Antibody Fv design against an HPr family phosphocarrier protein

The target is an HPr family phosphocarrier protein from Bacillota.

Target sequence: MKNRKIKINLKNPERIKDFLKTVEKYKSDIDIMTDRATIDAKSIIGIFALDLTDDIYVQIISDNVAECRKFEAEMEQFR

Starting Fv, with heavy (HC) and light (LC) chains each numbered sequentially: VH: EVQLQQSGPELVKPGASVKISCKASGYTSTRYSMHWVKQSHGKSLEWVGYTFPEIDATGYNQKFKSKATLTLDNSSRTAYMELRSLTSEDSAVYYCVRLESVDNYAIFQYWGQGTTLTVSS VL: DIKMTQSPSSMYASLGERVTITCKASQGIYNQLSWFQQKPGKSPKTLIYRANSLVDGVPSRFSGSGSGQDYSLTISSLEYEDMGIYYCLQLYKDPLTFGAGTKLELK

Structure prediction before any mutation:
């Protein structure tokens, strides 16, 4: 599988801001997933609605190996 | 229960600016975002943008980014939308609407009564 | 932007009739869809959120269904007060986008 689900933590407003700035640089779709919802990771409105105490996962939808590696590296700061 | 009271109707000339207000009362929640929606005669509703004070964010539908400025004064619980360089295409009813979380989903729970803007020479 | 294609644009129905209005998204939206009712001269009122969840106080004759790109609002037995315009809205991706509306008129 080219795309891994990466567990992240968006526990506070500053992390949310940094996450949104990071993901908006990508042209490929990025999903945030919980056991109850899937939303666009670039959507502040969708993230607003999530219960941030739940386990949260992100997945980039890309066939570009270099892009996927960069995304995985950048998501490490949100673990 | 939250109530959103908008400022009254506006009749303005082309080229002018207008600032529409939306005052919230009766709520106790600290987490919300305030949104604006344009309704033109014979057209669908259009989302203008939002203010989200918890994370100090303001966002715009790209279509409205050069037209609208959205602000929020938390101390007075009042949201504002300023529309500039008005043309007849800006004539519409504008709604403020409060977004809240229900069951891990965003819902437009409370709508203002609407503000009619007429741009006429 | 995600395009929301709502059908029909208008329809006529009789009291007691089952009415179905559809909304098709240009991509999957993961049930991030709401339905609104707007009566003449009034603000929109939210009926359904998350595709199929009824807002408190909305009559049980209203229901929502669908997944992926295809969503429907159903009124099981039409009542006089149900006349108005119905809109769908996707809340999955910015900019948020509405359907063009379905005008429901008494036959």
């Amino acid at each position: 599988m080219k795309n891994r689900k990466i567990k992240i933590n968006l526990k506070n407003p500053e992390r949310i801001k940094d996450f949104l700035k990071t993901v908006e640089k990508y042209k490929s779709d990025i999903d945030i997933m919980t056991d109850r919802a899937t939303i666009d990771a670039k959507s502040i409105i969708g993230i607003f609605a999530l219960d941030l105490t739940d386990d949260i996962y992100v997945q980039i939808i890309s066939d570009n190996v270099a892009e996927c590696r960069k995304f995985e590296a950048e998501m490490e700061q949100f673990r | 229960e939250v109530q959103l009271q908008q400022s009254g109707p506006e009749l303005v000339k082309p080229g002018a600016s207008v600032k529409i207000s939306c005052k919230a009362s009766g709520y106790t929640s600290t987490r919300y975002s305030m949104h604006w929606v344009k309704q033109s005669h014979g057209k669908s509703l259009e989302w203008v943008g939002y203010t989200f004070p918890e994370i100090d964010a303001t966002g715009y539908n790209q279509k409205f980014k050069s037209k609208a400025t959205l602000t929020l004064d938390n101390s007075s619980r009042t949201a504002y939308m300023e529309l500039r360089s008005l043309t007849s295409e800006d004539s519409a009813v504008y709604y403020c609407v409060r977004l809240e979380s229900v069951d891990n989903y965003a819902i437009f729970q409370y709508w203002g009564q609407g503000t009619t803007l007429t741009v006429s020479s | 932007d995600i395009k929301m294609t709502q059908s029909p644009s208008s329809m006529y129905a009789s009291l007691g009739e089952r009415v179905t209005i559809t909304c098709k998204a240009s991509q999957g939206i993961y049930n991030q869809l709401s339905w609104f009712q707007q009566k003449p001269g009034k603000s929109p009122k939210t009926l359904i959120y998350r595709a199929n969840s009824l807002v408190d106080g909305v009559p049980s004759r209203f229901s929502g269904s669908g997944s992926g790109q295809d969503y429907s609002l159903t009124i099981s037995s039409l009542e006089y007060e149900d006349m108005g315009i119905y809109y769908c809205l996707q809340l999955y991706k910015d900019p948020l986008t509405f359907g063009a509306g379905t005008k429901l008129e008494l036959k």

All structures and changes in binding are computed predictions, unconfirmed by measurement.

1. Problem: LC Gln32 grazes target Thr38 and Ile39. What does LC Gln32Val do? Solution: Predicted affinity is about the same, and the starting design remains the baseline. Valine rests against target Ile39, but this nonpolar contact apparently adds little.

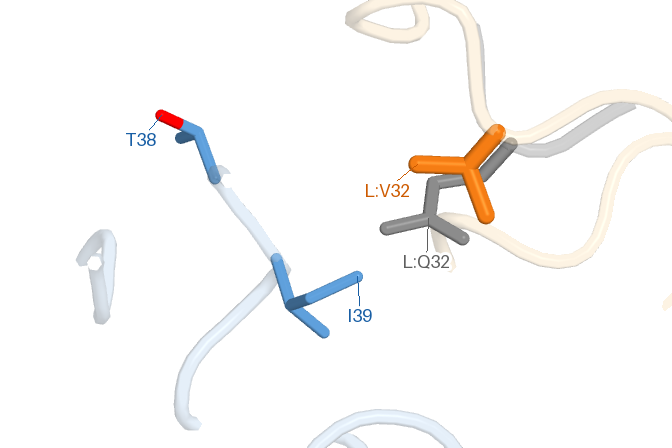
LC Gln32Val beside target Thr38 and Ile39, with the old side chain gray, the new one orange and target residues blue. These views use one predicted model apiece and draw its polar contacts as dashes; a bond that most other predictions lack is treated as absent in the text.

2. Problem: HC Leu99 lies against target Phe48, HC Tyr105 hydrogen-bonds to the target Arg36 backbone, and LC Tyr30 contacts target Thr38. What follows from HC Leu99Phe/Tyr105Gly with LC Tyr30Met? Solution: Computed binding hardly moves, so the baseline stays. HC Phe99 spans target Ile45, Phe48 and Ala49, HC Gly105 bonds backbone to backbone with Ala49, and LC Met30 keeps the Thr38 contact. Gains and losses may cancel.

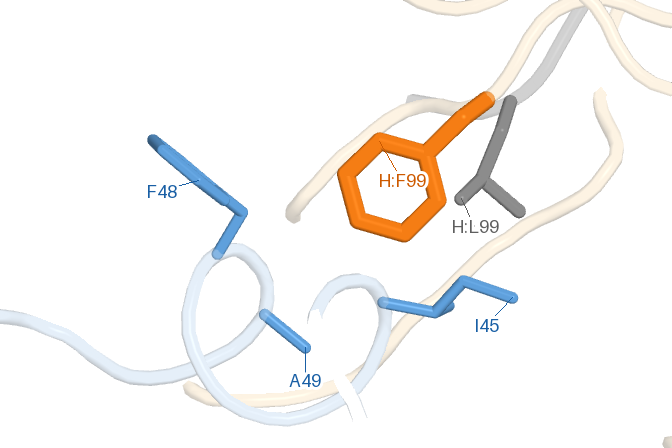
HC Leu99Phe beside target Ile45, Phe48 and Ala49.

3. Problem: HC Asn104 contacts target Asp51 and hydrogen-bonds to its backbone. How does HC Asn104Gly fare? Solution: The variant is comparable by the score and is not kept. Glycine only brushes target Leu52, but a new salt bridge from HC Arg31 to target Asp51 may compensate.

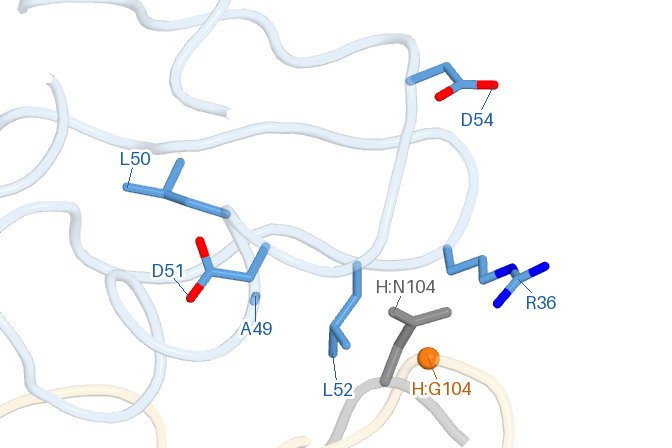
HC Asn104Gly near target Asp51 and Leu52.

4. Problem: LC Asp94 lightly touches target Ser43, Ile44 and Ile45. What happens with LC Asp94Leu? Solution: Predicted affinity rises, and this variant becomes the baseline. Leucine packs against target Ile45. A hydrocarbon side chain probably suits this nonpolar patch better than a carboxylate, which is costly to shield from water.

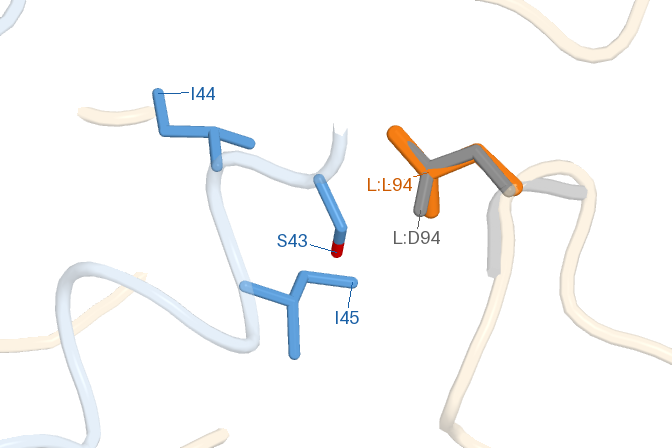
LC Asp94Leu beside target Ser43, Ile44 and Ile45.

5. Problem: LC Gln32 still only skims target Thr38 and Ile39. What does LC Gln32Asn do? Solution: It is predicted to strengthen binding and is carried forward. Asparagine hydrogen-bonds to the target Thr38 backbone, while LC Tyr92 gains a backbone-to-backbone bond with target Asp40. The shorter amide seems better placed to meet this strand.

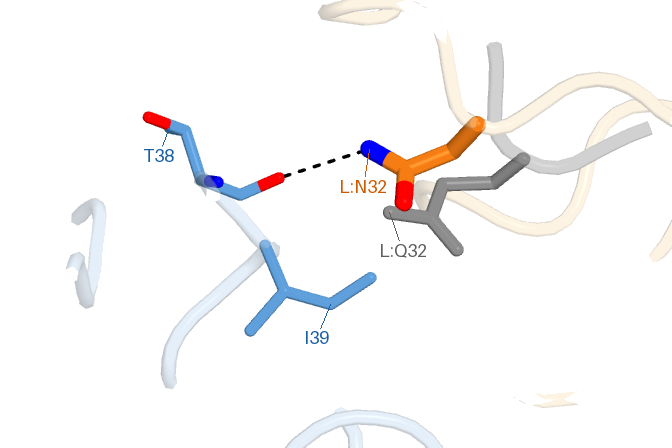
LC Gln32Asn beside target Thr38 and Ile39.

6. Problem: HC Ile55 sits against target Lys17, Ile44 and Phe48. What comes of HC Ile55Leu? Solution: Computed binding stays level, and the baseline stands. Leucine additionally reaches target Pro13 and Ile16, and its backbone bonds to target Lys17. The contacts do not explain why no benefit follows.

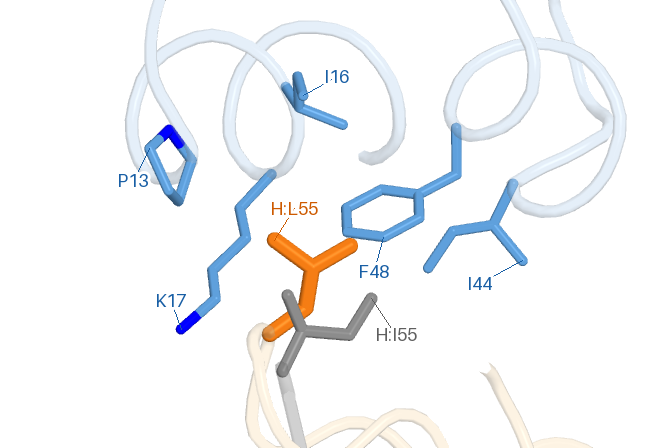
HC Ile55Leu among target Pro13, Ile16, Lys17, Ile44 and Phe48.

7. Problem: HC Ser101 touches target Ala49 and hydrogen-bonds to its backbone. How does HC Ser101Ile fare? Solution: Predicted affinity falls sharply, so serine stays. Isoleucine contacts target Phe48 and Ala49 but lacks the bonding hydroxyl, and the LC bonds gained in variant 5 disappear. Variant 3 loses the serine's bond harmlessly, so a poor fit of the beta-branched side chain may matter more.

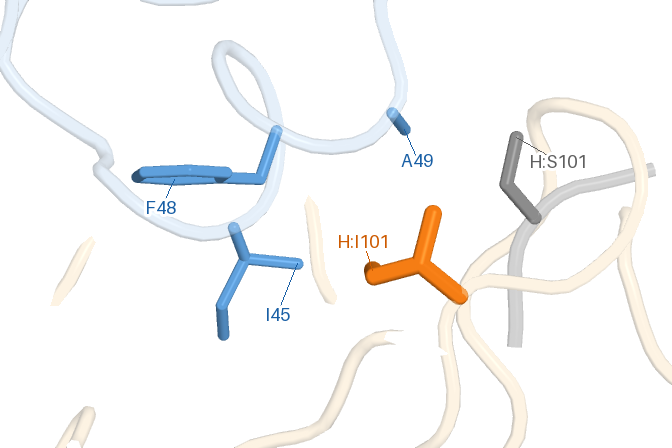
HC Ser101Ile beside target Ile45, Phe48 and Ala49.

8. Problem: HC Ala106 has marginal contact with target Ile45 and Ala49. What does HC Ala106Arg do? Solution: Computed binding goes down, and the variant is dropped. Arginine lies against target Gly46 and Ala49, while LC Tyr92 loses its backbone bond to target Asp40. A long, charged side chain probably fits this nonpolar helix surface poorly.

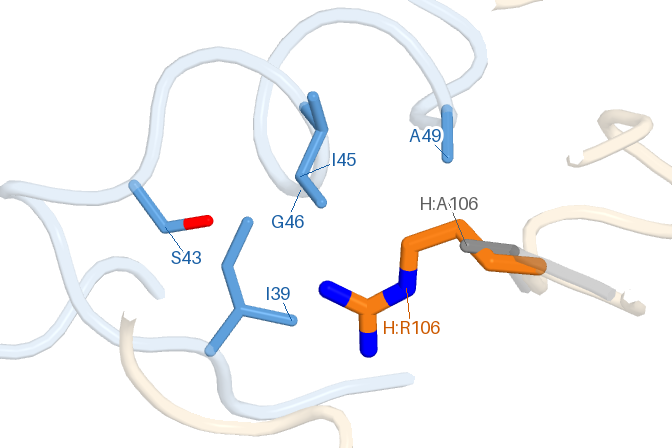
HC Ala106Arg near target Ile45, Gly46 and Ala49.

9. Problem: LC Asn32 hydrogen-bonds to the target Thr38 backbone. What follows from LC Asn32Met? Solution: Predicted affinity decreases greatly, and asparagine is retained. Methionine leans on target Ile39, but the Thr38 bond is gone, as is that between LC Tyr92 and target Asp40. Together with the valine result, this suggests that packing here cannot match a well-placed hydrogen bond.

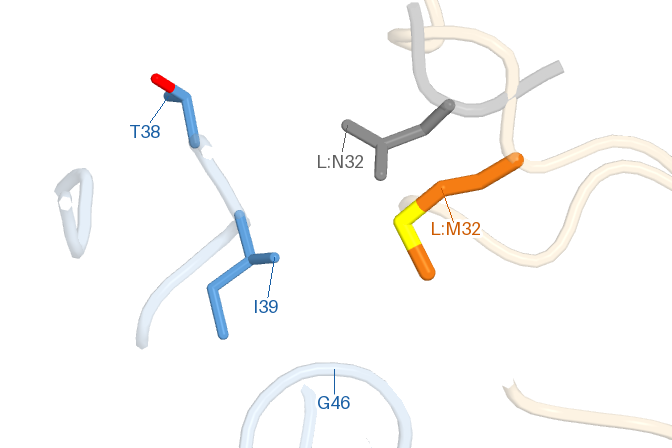
LC Asn32Met beside target Thr38, Ile39 and Gly46.

10. Problem: HC Ala57 grazes target Ile44, and LC Leu91 grazes target Ile39. LC Tyr30 contacts target Thr38 and hydrogen-bonds to target Asp31. What about HC Ala57Leu with LC Tyr30His/Leu91Asp? Solution: The variant is inferior by the score and is set aside. HC Leu57 packs against Ile44, LC His30 keeps Thr38 but loses the Asp31 bond, and LC Asp91 makes no lasting target contact. The lost bond or added charge could be responsible, but neither is isolated.

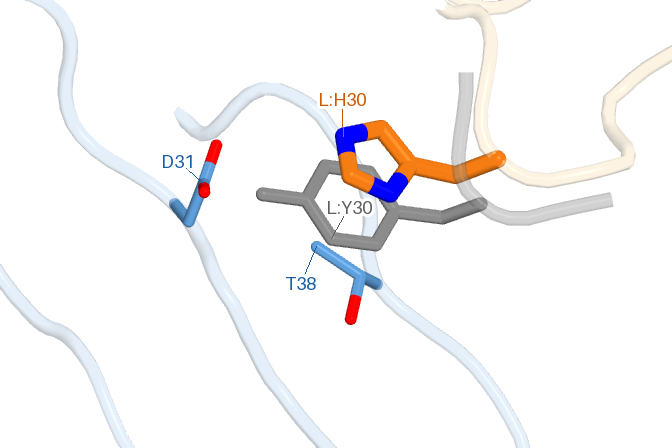
LC Tyr30His beside target Asp31 and Thr38.

11. Problem: HC Phe52 contacts target Phe48, and HC Asn104 meets target Leu50 and Asp51, bonding to the latter's backbone. LC Tyr92 lies on target Ile39 and Asp40 and hydrogen-bonds to target Asp31 and Asp40. What does HC Phe52Tyr/Asn104Ile with LC Tyr92Glu do? Solution: It is predicted to weaken binding greatly, so the baseline holds. The Fv shifts on the target: HC Tyr52 meets Ile44 and Phe48, HC Ile104 meets Arg36, and LC Glu92 merely brushes Ser43. Target aspartates may repel the glutamate, though the other substitutions could contribute.

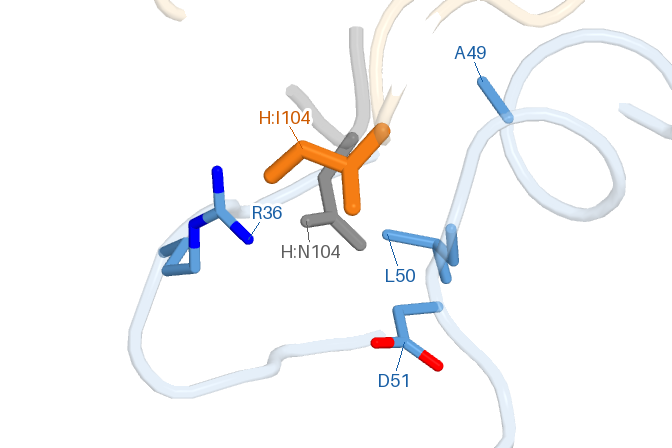
HC Asn104Ile near target Arg36, Ala49, Leu50 and Asp51.

12. Problem: HC Asp103 scarcely reaches target Arg36. How does HC Asp103Gly fare? Solution: Computed binding goes down steeply, and the variant is discarded. Glycine has no stable target contact, while HC Ser101 loses target Ala49 and HC Asn104 loses target Leu50. Added flexibility may unsettle their loop, CDR-H3.

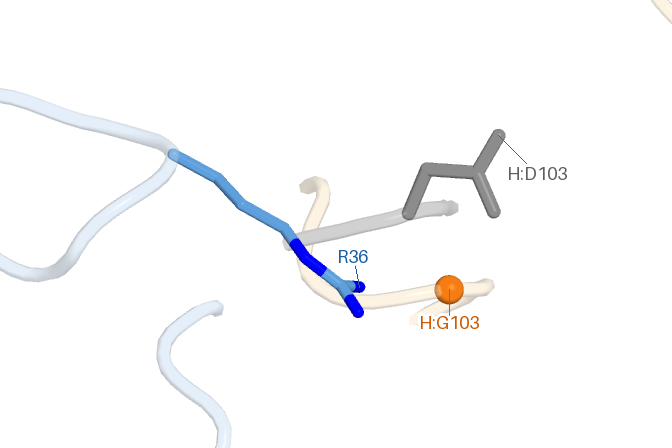
HC Asp103Gly near target Arg36.

13. Problem: HC Phe52, in CDR-H2, rests on target Phe48. What comes of HC Phe52Ile? Solution: Predicted affinity increases, giving a new baseline. Isoleucine engages target Ile44, Ile45 and Phe48, and HC Glu54 now also meets Phe48. The smaller, branched side chain probably nests against this helix better than a flat ring.

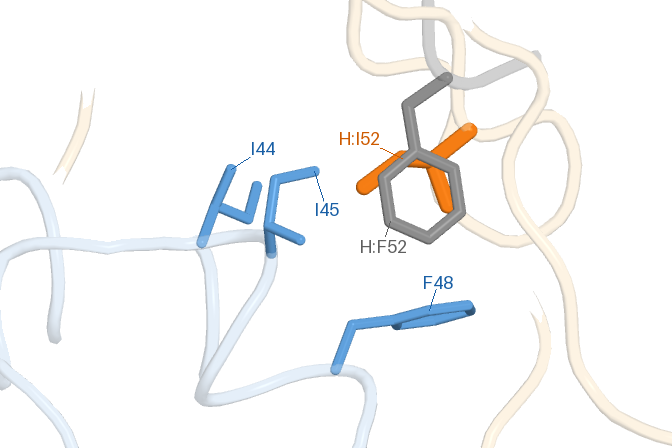
HC Phe52Ile beside target Ile44, Ile45 and Phe48.

14. Problem: LC Asn31, in CDR-L1, has no persistent target contact. What does LC Asn31Gly do? Solution: Predicted affinity is essentially unchanged, and the baseline stays. Glycine also stays clear of the target, which probably explains the indifference.

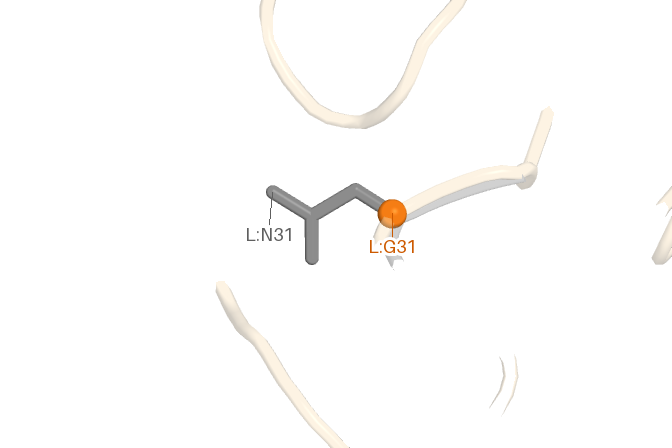
LC Asn31Gly, with no target residue close enough to draw.

15. Problem: HC Ile55 contacts target Pro13, Ile44 and Phe48, and its backbone bonds to target Lys17. HC Val102 has no regular target partner, and HC Asp103 now forms a salt bridge with target Arg36. What follows from HC Ile55Leu/Val102Phe/Asp103Asn? Solution: Computed binding goes up, and all three substitutions enter the baseline. HC Leu55 keeps the same contacts, HC Phe102 skims target Ala49, and HC Asn103 trades the salt bridge for light contact with target Ala49 and Asp51. HC Ser101 loses its hydrogen bond, but new ones join HC Arg31 to the target Phe48 backbone and HC Asn104 to target Thr34. CDR-H3 may settle more favorably, though no single substitution can be credited.

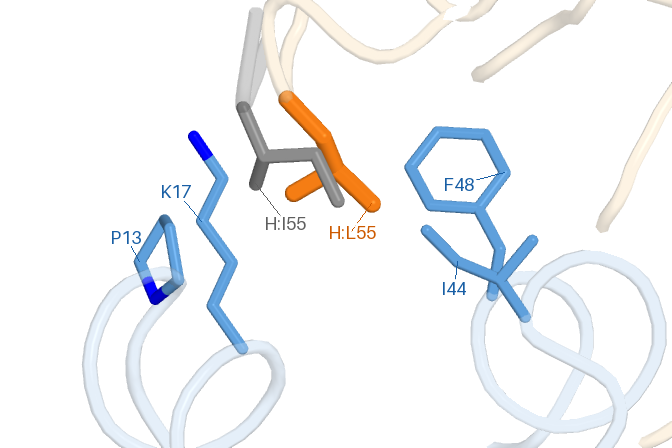
HC Ile55Leu among target Pro13, Lys17, Ile44 and Phe48.

16. Problem: LC Tyr92 covers target Thr38, Ile39 and Asp40, hydrogen-bonding to target Asp31 and the Asp40 backbone. How does LC Tyr92Ile fare? Solution: The variant is far inferior by the score, so tyrosine stays. Isoleucine retains only the Ile39 contact. As variant 11 also suggests, this site seems to need the broad ring and its hydroxyl.

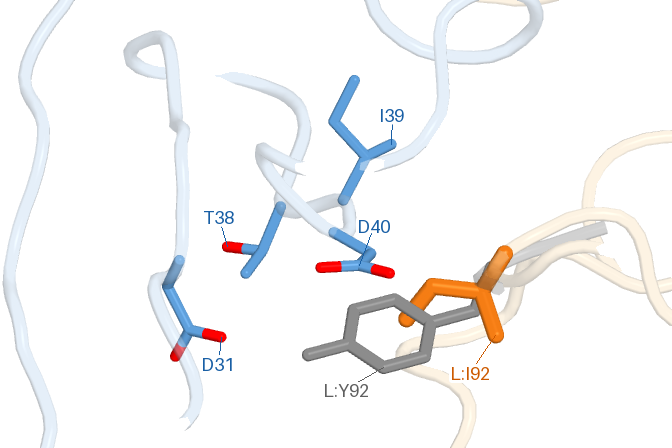
LC Tyr92Ile beside target Asp31, Thr38, Ile39 and Asp40.

17. Problem: HC Ser101 now touches target Phe48 and Ala49 without a hydrogen bond. What does HC Ser101Tyr do? Solution: Computed binding is about equal, and the baseline is kept. Tyrosine preserves those contacts, and HC Tyr105 gains a backbone bond with target Ala49. Size alone therefore seems not to explain variant 7, although the surrounding loop has since changed.

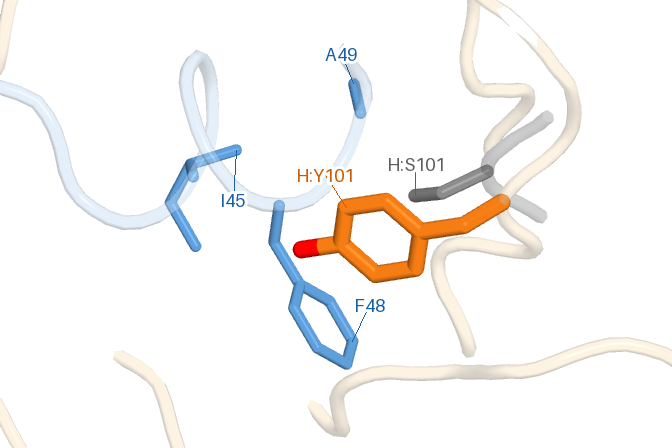
HC Ser101Tyr beside target Ile45, Phe48 and Ala49.

The best design is variant 15, carrying HC Phe52Ile/Ile55Leu/Val102Phe/Asp103Asn and LC Gln32Asn/Asp94Leu. It is far superior to the start by the score, and its interface is predicted with confidence.

Final sequence: VH: EVQLQQSGPELVKPGASVKISCKASGYTSTRYSMHWVKQSHGKSLEWVGYTIPELDATGYNQKFKSKATLTLDNSSRTAYMELRSLTSEDSAVYYCVRLESFNNYAIFQYWGQGTTLTVSS VL: DIKMTQSPSSMYASLGERVTITCKASQGIYNNLSWFQQKPGKSPKTLIYRANSLVDGVPSRFSGSGSGQDYSLTISSLEYEDMGIYYCLQLYKLPLTFGAGTKLELK

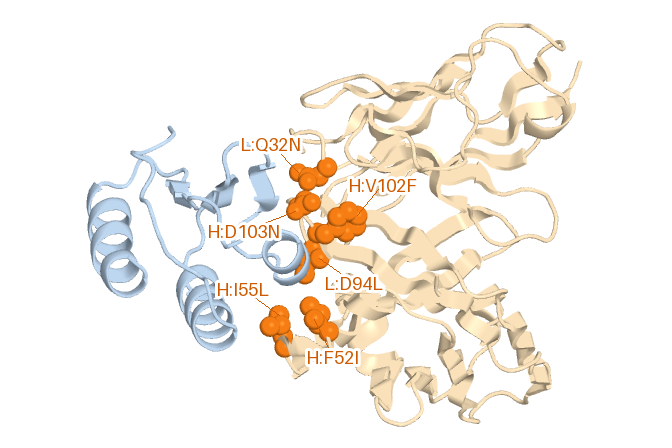
The final complex, with the target pale blue, the binder pale orange and side chains that differ from the start as orange spheres.

The predictions favor aliphatic side chains against the target helix bearing Ile44, Ile45 and Phe48: isoleucine at HC 52, leucine at LC 94, and either at HC 55. HC Arg31, His35 and Tyr50 also cover this patch, though no variant tests them. Around target Asp31 and the strand from Thr38 to Asp40, the predictions favor well-placed hydrogen bonds from LC Asn32, LC Tyr92 and, less certainly, LC Tyr30. In CDR-H3 they favor HC Phe102 and Asn103, tested only together with HC Leu55, and accept serine or tyrosine at HC 101.

The predictions disfavor isoleucine at HC 101, glycine at HC 103, arginine at HC 106, methionine at LC 32 and loss of LC Tyr92. Extra contacts alone do not reliably raise predicted affinity, particularly when they come at the expense of the LC hydrogen bonds to the target strand.